# Exploring a minibinder against hemerythrin

The target is hemerythrin from Burkholderiales: MVPPSLRIIQEEHVALAGVLKALRQMEHQGPGDAPQPFFDAMRAMLFYIDEFPERQHHPKESQWLFPRVAARSEEAARAIEQLDRDHESGEAAVRELQHLLLAWELLGEPRRAAFAGALMRYNDFYLAHMRVEDAVVLPAALAELGADDWHAIDQAFATNDLLLTPGVPRDPAFERLYAAIRHALPAPAP

The starting binder is: SNLPDAEIKGVIITDLRKVKKEVAILKRLAKQIDPKIRPPYELLVLQTVNRVEDTAKKLAAGDYSGGYADVNLLMQILKKLREKMERVIANQ

Computed backbone of the complex, before any changes:
């Protein structure tokens, strides 16, 4: 039986990977004839990353999941040292992306390359980060944690707002933002 | 060696105060935008608030060279954003 919090963590990894892919695809294509909707959508995606992965998901992993796994698995403990450092730097990286996007939008094309470079670095950093979590930390958690551990972790993750998952209750103050993010995500290939 | 650091710090502090005043103006302008199209502008303003806070943290930590570049770029962004929002208000 997969713990509810493990399912939530994996779904959030998939959602973030999807948002990063959409950001990269949109940056490659550029704003074309519709700059306002283009920048609005990219801004909404960066807001999602700042508000949910960086402010909800990562702190709960570092506070509730990682210490328990590190206490039970020496291999995972070594990976977790780096993962916690990654979490400490991720918020600043997203805020830098938000600033560079503003500069591209409002000051023009000479600022695009700085945003594109920072986006690629953040993308590569975060995908590698999630790969370690998925390959090392989550398997160790399933193998080593007991029912009391999972109860505490499940309680901590029960309040996560899965913005992109259909049917999950959402803060209605952000309804138009959520719709903009979903609209901007790439469709499955035909 | 002159006092170029003190003069630079004075310019940065003065410019940061101007940035904070511009953000306050942008907050007021956002409330004047038609509610149907307002949310993207509210997000833009929120991001400028966040950037002002991050810039102030860099300055408090003694990073004045990076802080000056950030404040100058942010002023350019804020002036362009204000112009854009004023045009939106005038045309609604």
């Amino acid at each position: 039986m997969v713990p509810p919090s493990l399912r939530i963590i994996q779904e959030e990894h998939v959602a973030l990977a999807g948002v990063l892919k959409a950001l990269r695809q949109m940056e490659h294509q550029g704003p074309g004839d519709a700059p306002q909707p283009f920048f609005d959508a990219m801004r909404a995606m960066l807001f999602y990353i700042d508000e949910f992965p960086e402010r909800q998901h990562h702190p709960k992993e570092s506070q509730w999941l990682f210490p328990r796994v590190a206490a039970r698995s020496e291999e995972a403990a070594r990976a977790i040292e780096q993962l916690d450092r990654d979490h400490e730097s991720g918020e600043a990286a997203v805020r830098e992306l938000q600033h560079l996007l503003l500069a591209w939008e409002l000051l023009g094309e000479p600022r695009r390359a700085a945003f594109a470079g920072a986006l690629m670095r953040y993308n590569d950093f975060y995908l590698a980060h999630m790969r370690v979590e998925d390959a090392v930390v989550l398997p160790a958690a399933l193998a080593e944690l007991g029912a009391d551990d999972w109860h505490a972790i499940d309680q901590a993750f029960a309040t996560n707002d899965l913005l992109l998952t259909p049917g999950v209750p959402r803060d209605p103050a952000f309804e138009r933002l959520y719709a903009a993010i979903r609209h901007a995500l790439p469709a499955p290939a035909p | 060696s002159n006092l170029p650091d003190a003069e630079i710090k004075g310019v940065i502090i003065t410019d940061l105060r101007k940035v904070k005043k511009e953000v306050a103006i942008l907050k007021r302008l956002a409330k004047q935008i038609d509610p149907k199209i307002r949310p993207p502008y509210e997000l833009l303003v929120l991001q400028t608030v966040n950037r002002v806070e991050d810039t102030a943290k860099k300055l408090a930590a003694g990073d004045y060279s990076g802080g000056y570049a950030d404040v100058n770029l942010l002023m350019q962004i804020l002036k362009k954003l204000r112009e854009k929002m004023e045009r939106v208000i005038a045309n609604q």

All structures and outcomes here come from computed predictions and comparisons between them, not from measurements.

## Round 1

Does replacing L with P at binder position 81 enhance affinity over the starting design?

Result: No, predicted affinity is greatly diminished. L81, in the binder's third helix, only grazes target L106, yet the variant has no reliable modelled placement. Proline probably disrupts the helix, since it cannot donate a backbone hydrogen bond. The starting design remains the current lead.

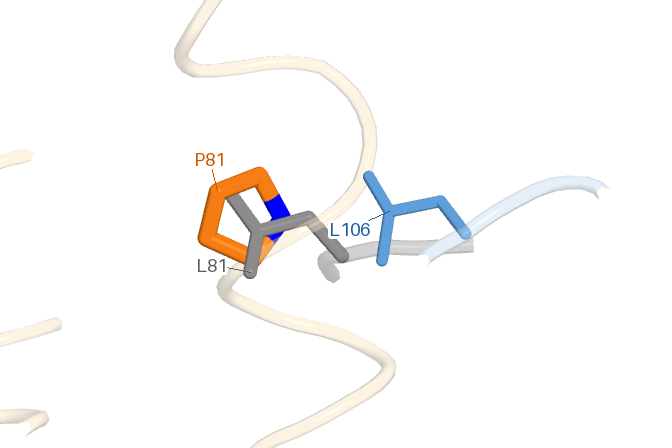
L to P at position 81 near target L106, with the old side chain gray, the new one orange and target residues blue. Only one of the repeated predictions is pictured each time, with dashes for its possible hydrogen bonds; the description keeps to bonds found in a majority of the models.

## Round 2

What would you expect from K to I at position 80?

Result: Expect roughly unchanged binding. Both side chains rest against target L106 from helix 3, so isoleucine may stand in for lysine's hydrocarbon stem. Added contacts, from binder P39 to target A173 and binder L81 to target L106, bring no clear advantage, and K80 stays.

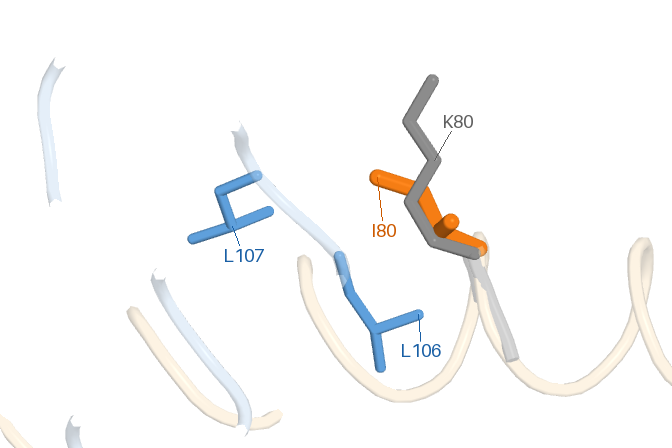
K to I at position 80, with target L106 and L107.

## Round 3

Would L to K at position 73 be a step backward?

Result: Yes, predicted binding worsens sharply. L73, on helix 3, nestles against target H99, L107 and R111, whereas the variant cannot be placed with confidence. Lysine likely loses hydrophobic packing while bringing a positive charge near target R111. L73 stays.

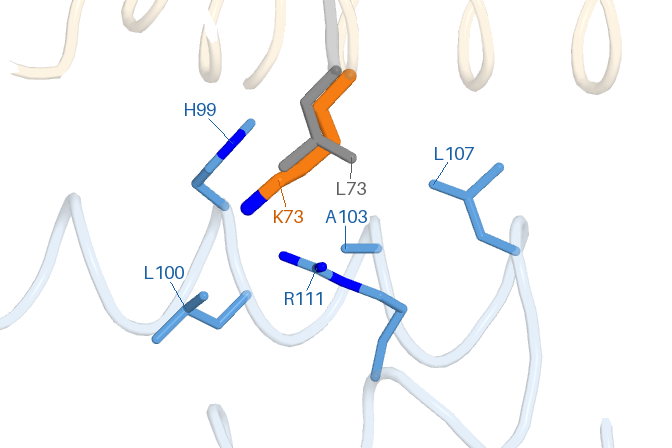
L to K at position 73, overlaid on the current lead's pose near target H99, L107 and R111.

## Round 4

Should the combination of L to F at position 44, L to Y at position 73 and L to R at position 81 be avoided?

Result: Yes, predicted binding drops steeply. Binder L44, on helix 2, meets target R43 and L102, while the other two leucines also reach target leucines. The variant finds no convincing bound arrangement and is dropped. Bulky rings or added charge could spoil the fit, but no single replacement can be blamed.

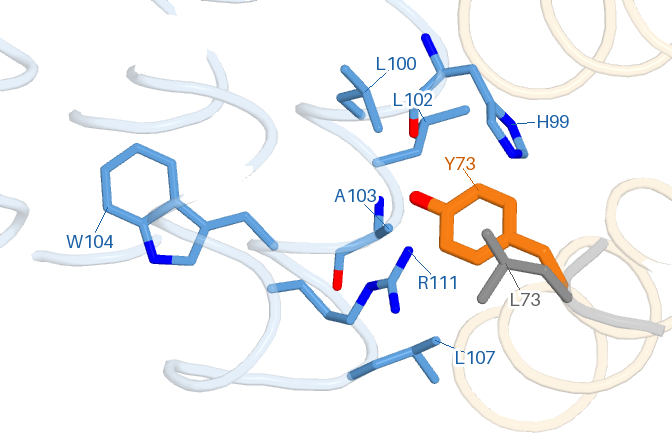
L to Y at position 73, overlaid on the current lead's pose near target H99, A103, L107 and R111.

## Round 5

Does K to L at position 80 make a poorer binder than the current lead?

Result: Yes, a poorer binder is predicted. Binder K80 lies against target L106, but the variant's placement is uncertain. Since isoleucine is tolerated, lost charge alone is an unlikely cause; side-chain shape may matter. K80 is retained.

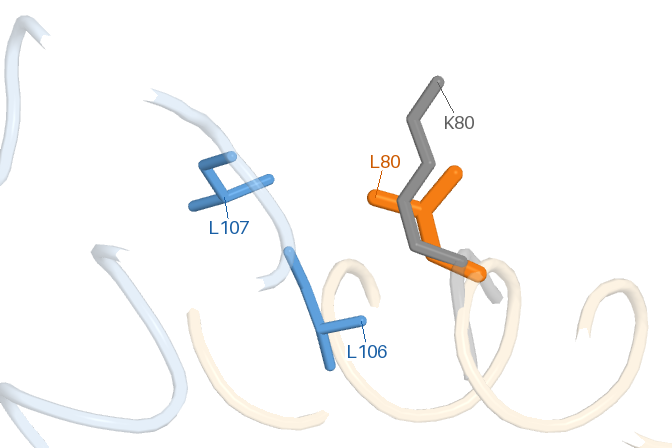
K to L at position 80, with target L106 and L107.

## Round 6

Do L to H at position 44, Q to K at position 47 and K to M at position 80 together enhance affinity?

Result: No, modelled affinity is much diminished. In the current lead, L44 and Q47 both touch target R43, and K80 touches target L106. The variant has no dependable docking and is set aside. A lysine near target R43 or a polar histidine near target L102 could be unfavorable, but the effects cannot be separated.

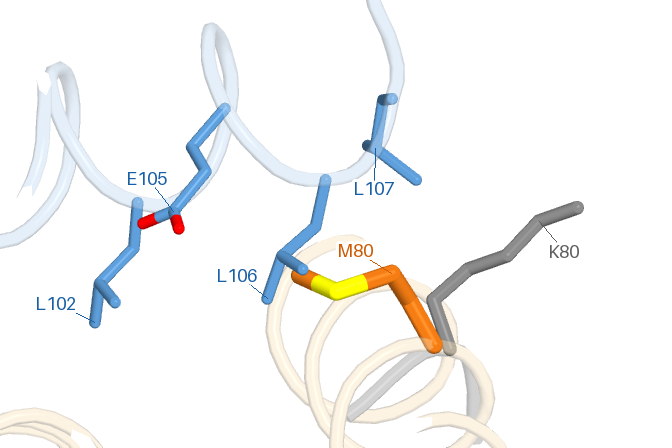
K to M at position 80, overlaid on the current lead's pose near target E105, L106 and L107.

## Round 7

What would you expect from V to A at position 19?

Result: Expect stronger binding, probably. This position lies in helix 1, where neither residue consistently touches the target. Elsewhere, binder L73 gains target A103 and binder K80 gains target L107, although binder Q47 loses target Q98 and binder D70 approaches the like-charged target E96. A smaller side chain may let the helices settle differently, but the contacts give no direct explanation. This variant becomes the current lead.

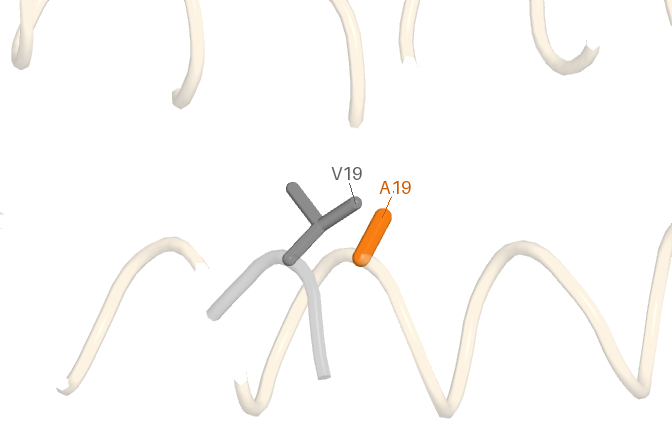
V to A at position 19, with no target residue close enough to draw.

## Round 8

Would K to H at position 84 be a step backward?

Result: Yes, computed binding worsens. K84, on helix 3, forms a hydrogen bond with target Q36 and a salt bridge with target E105. Histidine keeps neither, probably because it is shorter and mostly uncharged. K84 stays.

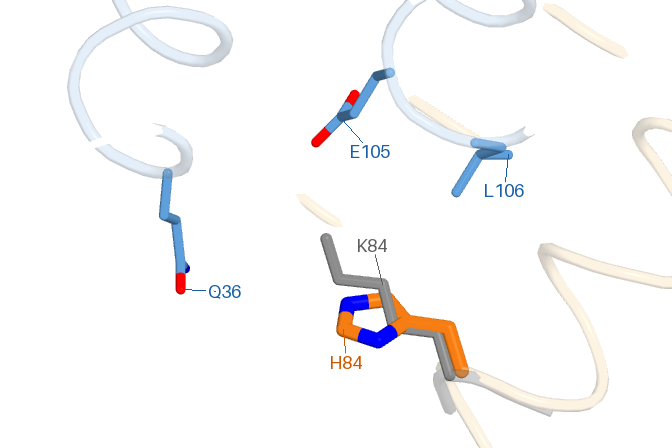
K to H at position 84, with target Q36, E105 and L106.

## Round 9

Should the combination of L to Y at position 43, R to F at position 51 and D to Y at position 54 be avoided?

Result: No, it boosts predicted binding. All three sit on helix 2. Binder Y43 keeps leucine's contact with target R43 and also reaches target F174 and L177. Binder F51 gives up arginine's hydrogen bonds and its salt bridge to target E96, but stays against target H99. Binder Y54 trades a salt bridge with target R95 for packing against target A92, R95 and H99, plus a hydrogen bond to the A92 backbone.

The binder also shifts, moving its D70 away from target E96 and losing contacts from its N50 to target R95 and its L73 to target H99. Broad aromatic packing may outweigh these losses, though no one replacement can take the credit. All three are carried forward.

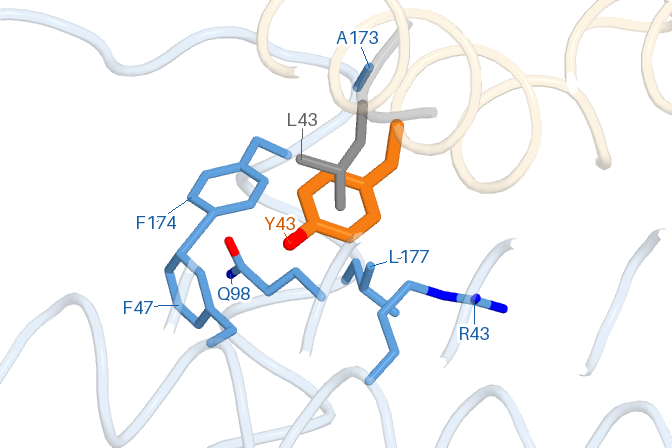
L to Y at position 43, with target R43, F47, F174 and L177.

## Round 10

Does P to N at position 40 make a poorer binder than the current lead?

Result: No, it is predicted to be a better binder. Neither residue holds a lasting target contact, but further along helix 2, binder N50 regains target R95 and binder F51 adds a backbone hydrogen bond to target H99. Removing proline may let this helix sit more favorably. N40 joins the current lead.

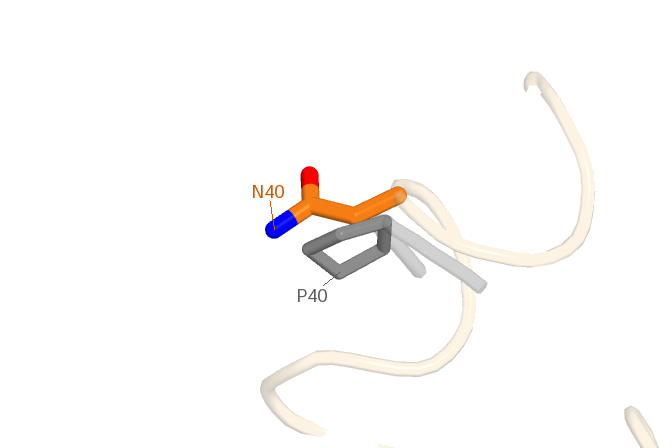
P to N at position 40, with no target residue near enough to show.

## Round 11

Does K to R at position 84 enhance affinity over the current lead?

Result: No, predicted affinity is comparable. Arginine keeps the salt bridge to target E105 and leans against target E105 and L106. The hydrogen bond to target Q36 disappears, as does binder L81's contact with target L106. Taken with the histidine result, this suggests that a long, positive side chain is what counts. K84 stays.

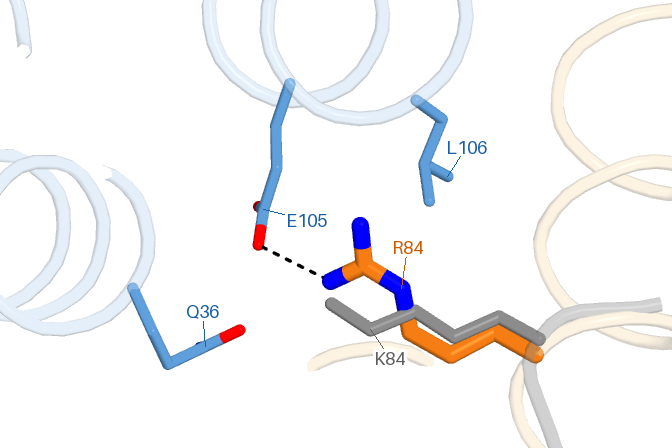
K to R at position 84, with target Q36, E105 and L106.

## Round 12

What would you expect from Q to I at position 76?

Result: Expect much weaker binding. Both residues touch target L107 from helix 3, and binder L81 loses target L106, which hardly explains so large a fall. A hydrophobic neighbor evidently does not guarantee that a hydrophobic replacement helps. Q76 is kept.

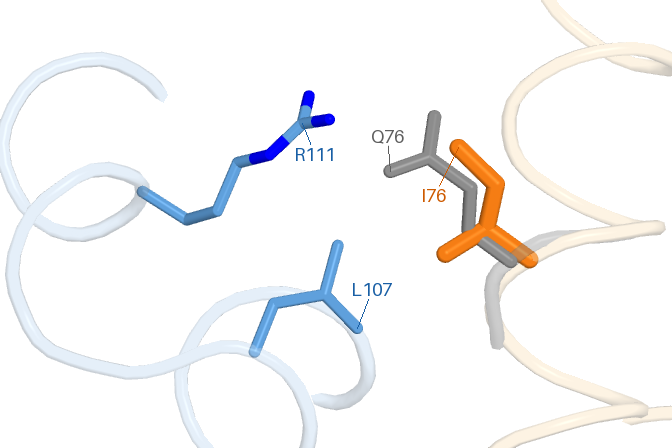
Q to I at position 76, with target L107 and R111.

## Round 13

Would combining L to W at position 73, Q to I at position 76 and I to V at position 77 be a step backward?

Result: Yes, modelled binding worsens greatly. The original helix 3 residues cover target L102, A103 and L107, and the variant has no trustworthy placement. Isoleucine at position 76 is already costly alone, so the roles of tryptophan and valine remain unknown. The current lead is unchanged.

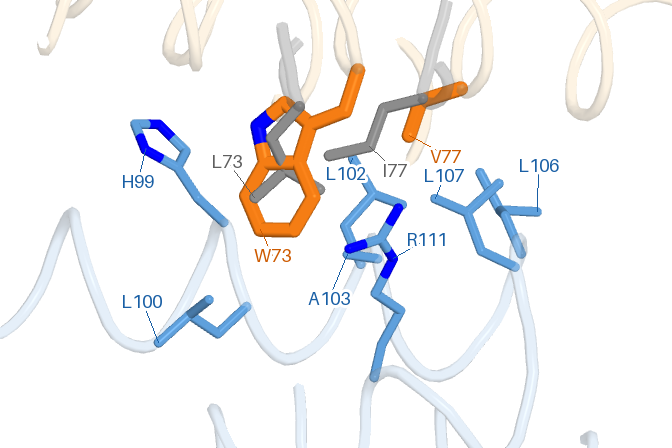
I to V at position 77 and L to W at position 73, overlaid on the current lead's pose near target L102, A103 and L107.

## Round 14

Should I to F at position 77 be avoided?

Result: Yes, predicted binding drops heavily. Binder I77 fits against target L102 and A103, while the variant yields no well-defined complex. Both side chains are hydrophobic, so the ring is probably too large or the wrong shape. I77 stays.

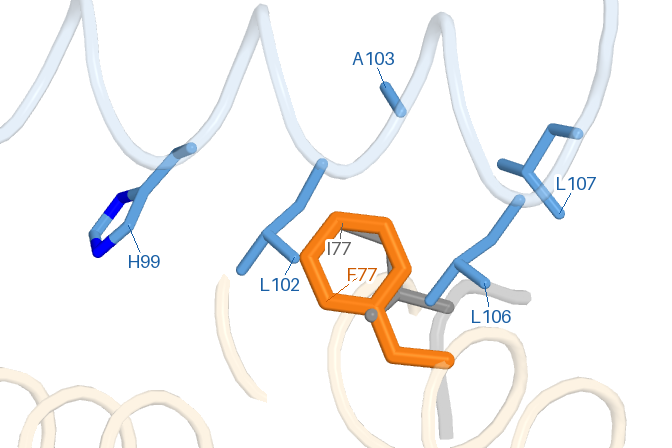
I to F at position 77, with target L102, A103 and L106.

## Round 15

Does reverting Y to D at position 54 make a poorer binder than the current lead?

Result: No, the prediction is an equivalent binder. Tyrosine lies across target A92, R95 and H99, while aspartate makes a salt bridge to target R95 and a hydrogen bond to target H99. Binder L73 gains target R111, and binder F51 loses its backbone hydrogen bond to target H99. The two chemistries seem to balance, suggesting that the gain in round 9 owes more to Y43, F51 or both. Y54 is retained.

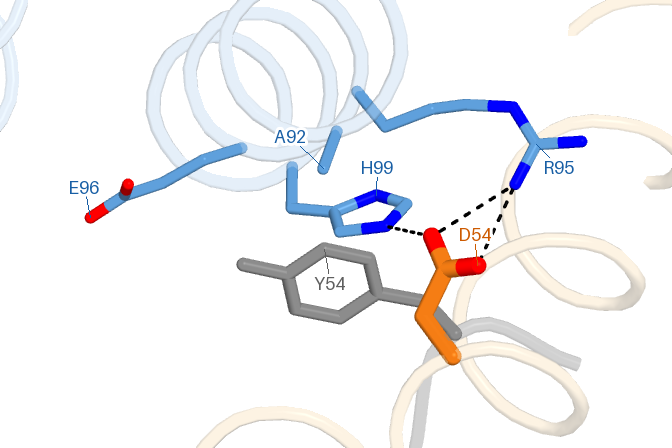
Y to D at position 54, with target A92, R95, E96 and H99.

## What the predictions favor

The best design overall carries A19, N40, Y43, F51 and Y54. It has a confidently modelled interface and is predicted to bind far better than the start.

Its sequence is: SNLPDAEIKGVIITDLRKAKKEVAILKRLAKQIDPKIRPNYEYLVLQTVNFVEYTAKKLAAGDYSGGYADVNLLMQILKKLREKMERVIANQ

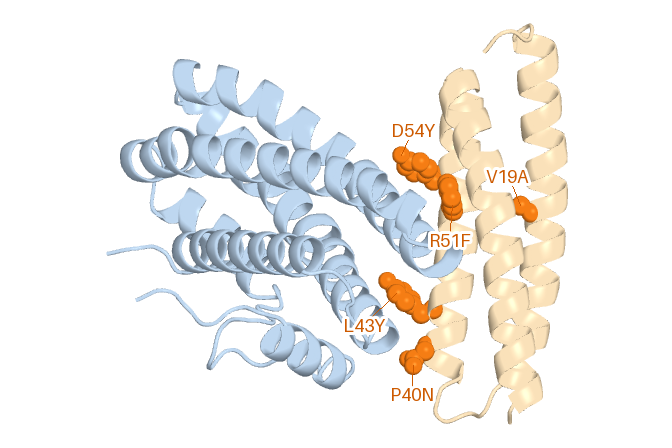
The final complex, with the target pale blue, the binder pale orange and side chains that differ from the start as orange spheres.

Binder helices 2 and 3 carry the interface. On helix 2, the predictions favor aromatic Y43 and F51, tested only together. In the final model, Y43 meets target R43 and F47, and F51 meets target H99. Position 54 accepts tyrosine or aspartate beside target R95. Away from the contact surface, alanine is preferred over valine at position 19, and asparagine over proline at position 40.

On helix 3, the predictions favor aliphatic L73, I77 and L81 against target L102, A103 and L106, with glutamine at position 76 beside target L107. Position 80 takes lysine or isoleucine, and position 84 calls for lysine or arginine to reach target E105. They argue against lysine at position 73, isoleucine at 76, phenylalanine at 77, leucine at 80, proline at 81 and histidine at 84.